Designing a minibinder against a rice ECM29 ARM-like repeat protein

The surface the binder covers is mostly helical and largely nonpolar, lined with leucines and aromatic rings and dotted with polar and charged side chains. It belongs to the ECM29 ARM-like repeats domain-containing protein of Oryza, and the sequence used here may be just one domain of it.

Target sequence: MIKFLMKCFQKSDGSDFLQEDLSNCPVSKLCIILEHAMSYEGSSELHALALKSLVDISSRQPKLVSSRYVNRLLWLRTLLGHVDADAREATSRLLGITSSALSSTAALDLLSELTSTFDQNRPSRFENYHGLLCAIGYITAGCLKESYLILGYSRAGFLGG

Starting binder, 94 residues: DEEIDNLELLIKLLERFHKMIERFIELVENGDDDDDDDKKDLEDMFDKFIEPKKDIFGDDDDDDDENAIEALEKEIKFLKKLLKEVKKKKKKKK

Predicted structure:
């Protein structure tokens, strides 16, 4: 079902076949379905598919995804230790996208928290190590972009060109 | 000012991230498993780390970076230069 819905979403150029009520945007309903897939036990492949599908949605509608998850960062952070590597990577991408909805200071605070977790409580499992490192990477890229935009750097020629 | 404090913090966080990547590479390369398979997994993981930077900044003339470590070193040096220029401008004038 998820693969079919994602194909319909991709072909519909943003006004997919599920849209009948603007107060219940079809993309938001698709996100709810994907989130419910995370509650089914015993299928790491389903979880990876759901998270990768959320990343695909975010590449087309990043503001909707970031606003949806800006108050659910703790939930995303728990997924960084997922047993499936694709799920960890997709979660880290979602964290990076969601962090762009934070102020520059709040994004740096989140990055500091994740970095401190890595330094103080070194993860005992490879999955936790990998997921946390990926999340730090994607959030850092966002913080760099924001710093360059805020300081007007992109026009100054300091960009190592 | 807060802009300077944020930039200083970001530089410190990038330096920590650089060390985390170095440590992670050492752990993967020193693993008990086959070296070639670990190196391939490591390279694939680094490609995923670098992709957001390439998507945001694009492939400029310096796209010969083979690993995240070198890219991070360049970013840290650049940010330190930027910090010095920002401090200079704030001292001088309004």

At the start, the binder's helix 1 runs from the target's Leu108 to its Phe126 and Tyr129. Helix 2 lies along the stretch from His130 to Lys145, and helix 4 covers Tyr148, Leu151 and Phe158. All structures and binding outcomes here are computed, and none has been measured.

Each design is made from the best so far, called the incumbent, and is compared with it. Changes are always in the binder, and residues numbered above 94 always belong to the target.

Design 1. The changes are F17N and F57Y. The binder's Phe17, in helix 1, rests against the target's Leu133, Ile136 and Gly137, while Phe57, in helix 2, has no lasting contact with the target. Incorporating the pair is predicted to reduce affinity sharply. The variant cannot be placed on the target with confidence, so its contacts are unknown. Putting a small amide on a nonpolar patch is a plausible cause, but either change could contribute. The starting design remains the incumbent.

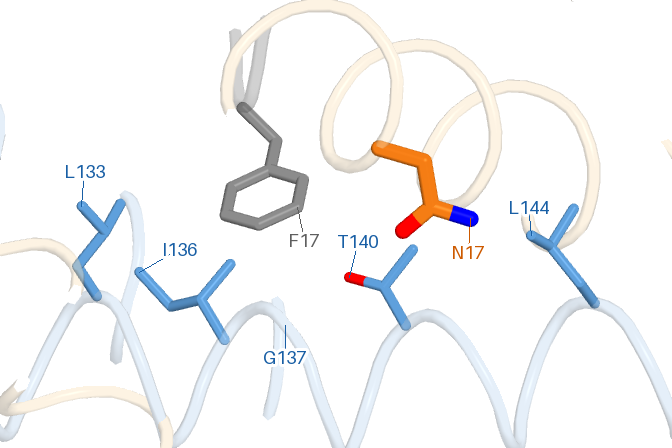
F17N near Leu133, Ile136 and Gly137, with the variant laid onto the earlier pose; the old side chain is gray, the new one orange and the target's residues blue. Throughout, dashed lines are the polar contacts of just the one model drawn; the discussion ignores those that don't recur across predictions.

Design 2. The changes are M20E and K53F. The binder's Met20, in helix 1, lies against Phe118, Leu133 and Ile136, and Lys53, in helix 2, makes no consistent contact. According to the prediction, this variant binds the target better than the incumbent. Glu20 still touches Phe118, and adds a salt bridge to Arg122 and a hydrogen bond to Tyr129. Phe53 settles onto Ala141 and Leu144. Both look suitable, one supplying a complementary charge and the other covering nonpolar surface, so neither gets sole credit. The binder's Arg16 now sits near the like charge of Arg122. This design becomes the incumbent.

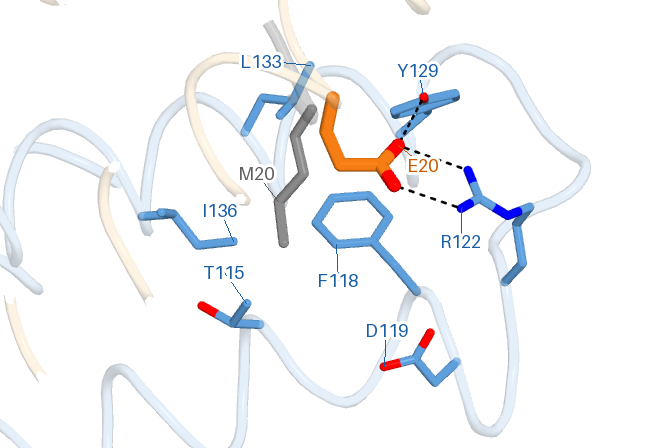
M20E beside the target's Phe118, Arg122, Tyr129, Leu133 and Ile136.

Design 3. The change is F17N alone, again replacing the ring that lies on Leu133, Ile136 and Gly137. The variant is modelled as a worse binder than the incumbent. Asn17 hydrogen-bonds to Thr115 and touches Ile136, but no longer reaches Leu133 or Gly137. A glycine leaves room on a helix surface for a partner's ring, and the new hydrogen bond apparently cannot repay the loss of that fit. Phe17 stays.

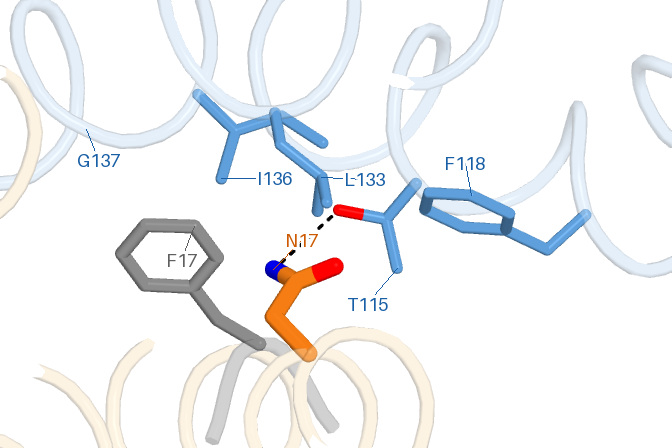
F17N among the target's Thr115, Leu133, Ile136 and Gly137.

Design 4. The change is K89Q, in helix 4, where the binder's Lys89 hydrogen-bonds to Tyr153 in a target loop. Per the model, K89Q probably leaves recognition of the target intact. Gln89 finds no regular partner, which suggests that the bond is worth little, as is common where water competes for polar groups. With no gain, the change is not kept.

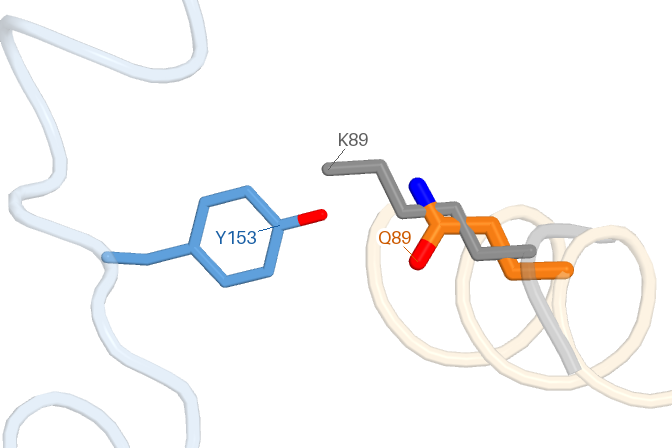
K89Q next to the target's Tyr153.

Design 5. The changes are F53Y and K81W. The binder's Phe53 covers Ala141 and Leu144, and Lys81, in helix 4, leans on Phe158. The predicted binding verdict is steady. Tyr53 keeps Ala141 but lets go of Leu144, while Trp81 lies against Tyr153. Both may be tolerated, or a loss at one may offset a gain at the other. The incumbent is unchanged.

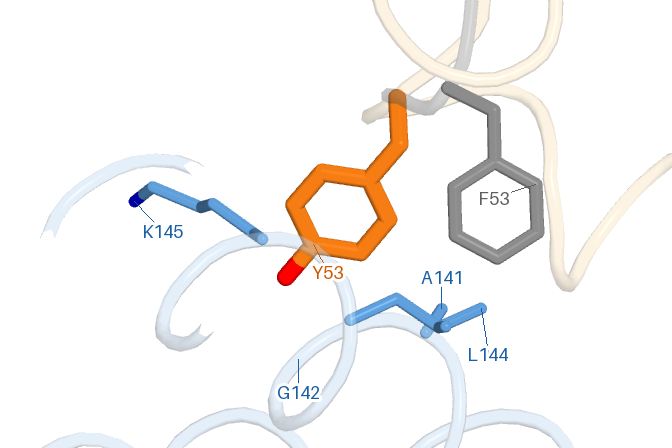
F53Y near the target's Ala141, Leu144 and Lys145.

Design 6. The change is L42N, in helix 2, where the binder's Leu42 only grazes His130. Incorporating L42N is expected to boost affinity. Asn42 has no stable contact with the target, so its own interactions do not explain the gain. Elsewhere, the binder's Met45 moves from Cys134 to Phe126, Phe49 gains His130 and Pro52 gains Gly137, while Leu14 leaves Thr140 and Asp38 leaves Phe126. Helix 2 may simply seat itself a little differently. This design becomes the incumbent, carrying M20E, K53F and L42N.

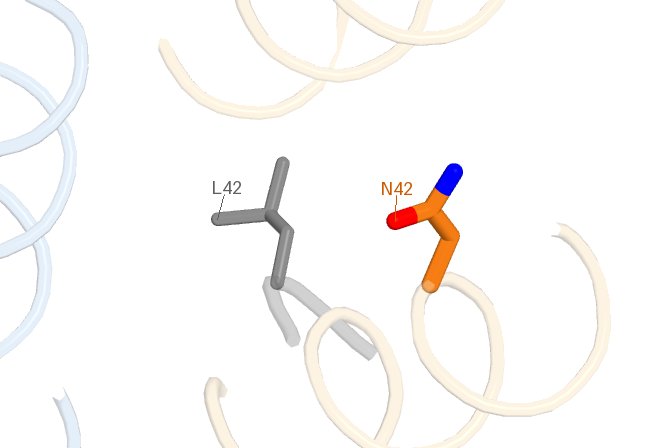
L42N, with the old binder laid onto the new pose and no target residue close enough to be drawn.

Design 7. The changes are L9Q and L82M. The binder's Leu9, in helix 1, brushes Leu108 and Ser112, while Leu82, in helix 4, nestles among Tyr148, Leu151, Tyr153 and Phe158. According to the prediction, the variant binds worse than the incumbent. Gln9 is as marginal as the leucine it replaces, and Met82 loses Phe158. A poorer fit of the flexible methionine is the likelier cause, though L9Q cannot be excluded. Neither change is kept.

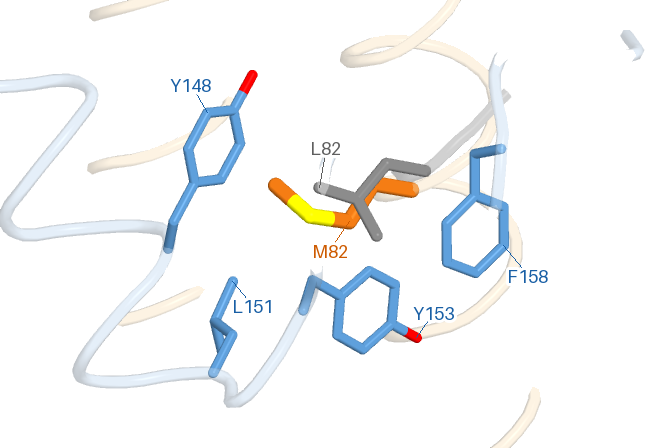
L82M among the target's Tyr148, Leu151, Tyr153 and Phe158.

Design 8. The changes are P52K and G58A. The binder's Pro52, in helix 2, sits on Gly137 and Tyr138, and Gly58, in a loop, has no persistent target contact. In the model, this variant is a worse binder than the incumbent. Lys52 keeps Tyr138 but loses Gly137 and brings its positive charge near the target's Arg93. The neighbouring Phe53 slips off Thr140 and Ala141. Repulsion and disturbed packing could explain the result, although Ala58, still away from the target, might also strain its loop. Both changes are dropped.

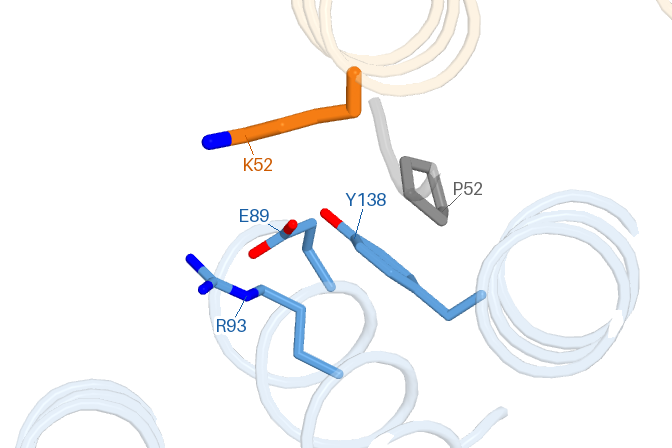
P52K near the target's Glu89, Arg93 and Tyr138, with the old binder laid onto the new pose.

Design 9. The changes are E20N and E51H. The binder's Glu20 touches Phe118, pairs with Arg122 and hydrogen-bonds to Tyr129, whereas Glu51, in helix 2, only skims Tyr138. Per the model, the pair probably impairs recognition of the target severely. Asn20 keeps Phe118 and hydrogen-bonds to Asp119, but loses both Arg122 and Tyr129. His51 remains peripheral. The short, neutral side chain at position 20 is therefore the main suspect, and the incumbent stands.

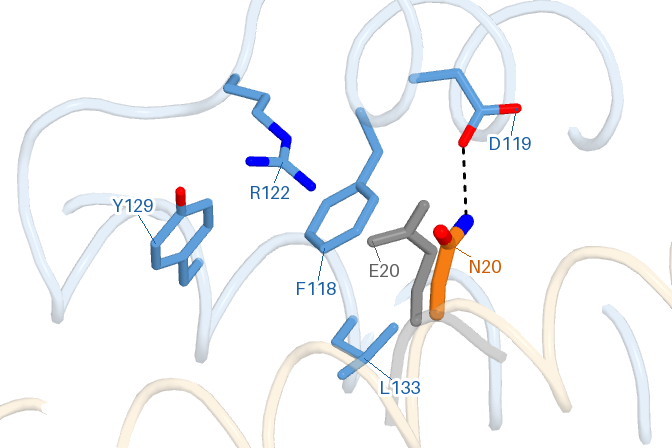
E20N beside the target's Phe118, Asp119, Arg122 and Tyr129.

Design 10. The changes are E20M and F53M. The binder's Glu20 engages Phe118, Arg122 and Tyr129, and in this incumbent Phe53 spreads over Gly137, Thr140, Ala141 and Leu144. The computed binding verdict is much worsened. Met20 lies against Thr115, Phe118 and Leu133 but forms neither polar link, and Met53 retains only Gly137. Both gains in contact from design 2 are largely undone, which probably explains the fall without showing which matters more. Neither methionine is kept.

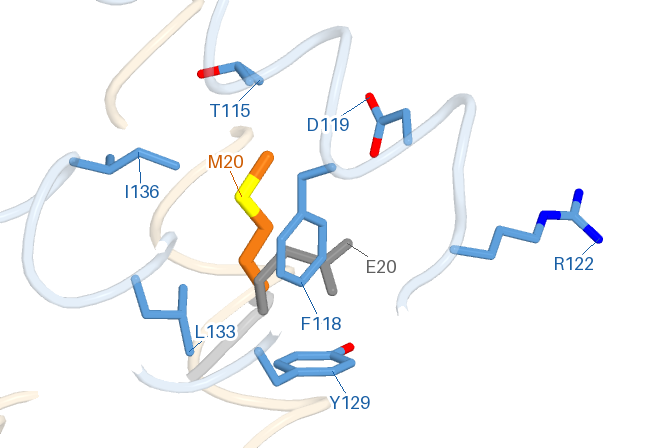
E20M among the target's Thr115, Phe118, Arg122, Tyr129 and Leu133.

Design 11. The changes are L10V and K81Q. The binder's Leu10, in helix 1, fits against Leu108, Cys143 and Leu144, while Lys81 has no regular contact in this incumbent. Incorporating these changes is predicted to reduce affinity greatly. Val10 reaches only Leu108, and Gln81 touches Phe158. Valine is shorter than leucine and less favorable in a helix, so it probably underfills this site, even though the binder's Leu14 picks up Thr140 and Leu144. The pair is discarded.

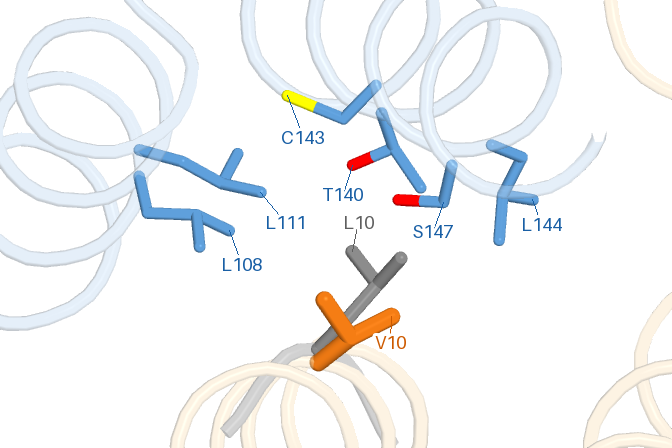
L10V near the target's Leu108, Cys143 and Leu144.

Design 12. The changes are L10R and M45Q. The binder's Leu10 again starts against Leu108, Cys143 and Leu144, and Met45, in helix 2, lies on Phe126 and His130. According to the prediction, the variant binds far worse than the incumbent. Arg10 touches Leu108 and Ser147 and hydrogen-bonds to the backbone of Cys143, but loses Leu144. Gln45 contacts the target's Ala85 and Phe126, hydrogen-bonds to its Arg88 and makes a backbone hydrogen bond with His130. Polar groups must shed water to enter an interface, and these new bonds apparently do not cover that cost and the lost packing. Either change could be responsible, and both are dropped.

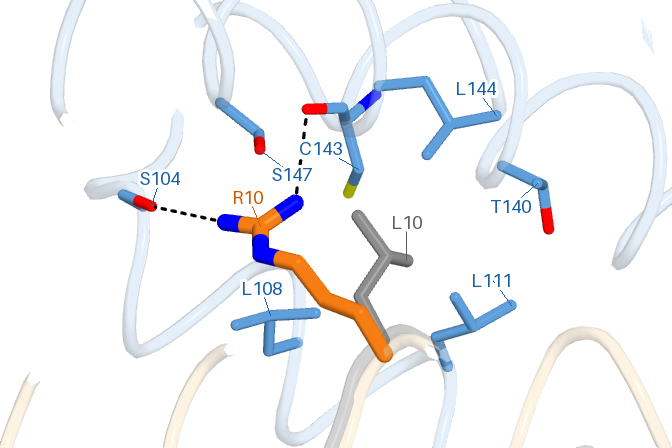
L10R near the target's Leu108, Cys143, Leu144 and Ser147.

Design 13. The changes are E20Q and K81H. The binder's Glu20 has its links to Phe118, Arg122 and Tyr129, and Lys81 has no settled partner. The variant is modelled as a far worse binder than the incumbent. Gln20, nearly the shape of glutamate, keeps Phe118 and the bond to Tyr129 but cannot form the salt bridge. His81 scarcely reaches Phe158. Although the change at 20 is not isolated, this result and those with asparagine and methionine point to the negative charge as what counts. The incumbent holds.

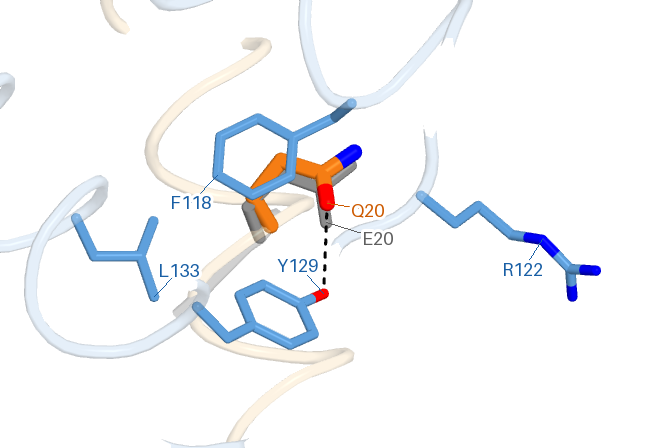
E20Q beside the target's Phe118, Arg122 and Tyr129.

Design 14. The changes are K12Y and E75N. The binder's Lys12, in helix 1, makes no lasting contact, while Glu75, in helix 4, touches Leu144, hydrogen-bonds to Tyr148 and forms a salt bridge with Arg155. Per the model, the pair probably impairs recognition of the target. Tyr12 finds no partner either, and Asn75 keeps only Leu144. Losing the reach and charge of glutamate is the likely reason. Neither change is adopted.

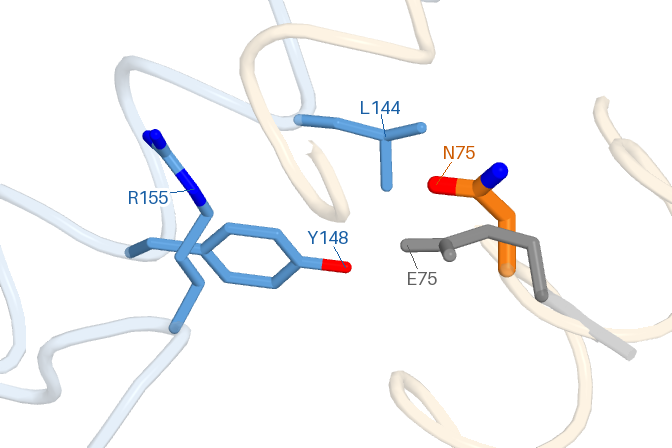
E75N next to the target's Leu144, Tyr148 and Arg155.

Design 15. The change is L82I alone, at the leucine enclosed by Tyr148, Leu151, Tyr153 and Phe158. The predicted binding verdict is worsened. Ile82 keeps the tyrosines but loses Leu151 and Phe158. Isoleucine has the same atoms as leucine but branches nearer the backbone, so shape appears to matter here, consistent with the methionine of design 7. Leu82 stays.

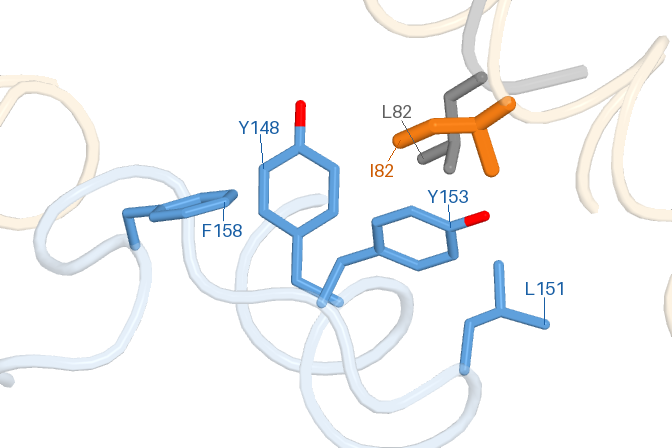
L82I among the target's Tyr148, Leu151, Tyr153 and Phe158.

The best overall is design 6, which carries M20E, K53F and L42N. Its modelled interface is confident, and it is predicted to bind far better than the starting design.

Final binder: DEEIDNLELLIKLLERFHKEIERFIELVENGDDDDDDDKKDNEDMFDKFIEPFKDIFGDDDDDDDENAIEALEKEIKFLKKLLKEVKKKKKKKK

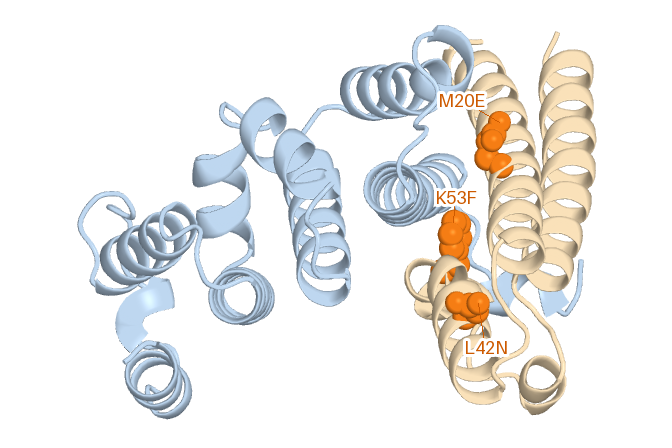
The whole final complex, with the target pale blue, the binder pale orange and the side chains that differ from the start as orange spheres.

For this target, the predictions favor closely fitted nonpolar side chains flanked by glutamates that meet the target's arginines. The clearest cases, each tested alone, are the binder's Phe17 over Leu133, Ile136 and Gly137, and its Leu82 in the aromatic cluster around Leu151. Paired changes also support a leucine at 10 against Leu108, Cys143 and Leu144, an aromatic ring at 53 over Ala141, and glutamates at 20 and 75 facing Arg122 and Arg155. Asparagine is preferred to leucine at 42, for reasons that remain unclear, while the hydrogen bond from Lys89 seems dispensable.

The predictions argue against shortening or reshaping the fitted side chains, trading their packing for hydrogen bonds, neutralizing either glutamate, or placing a positive charge at 52 near the target's Arg93.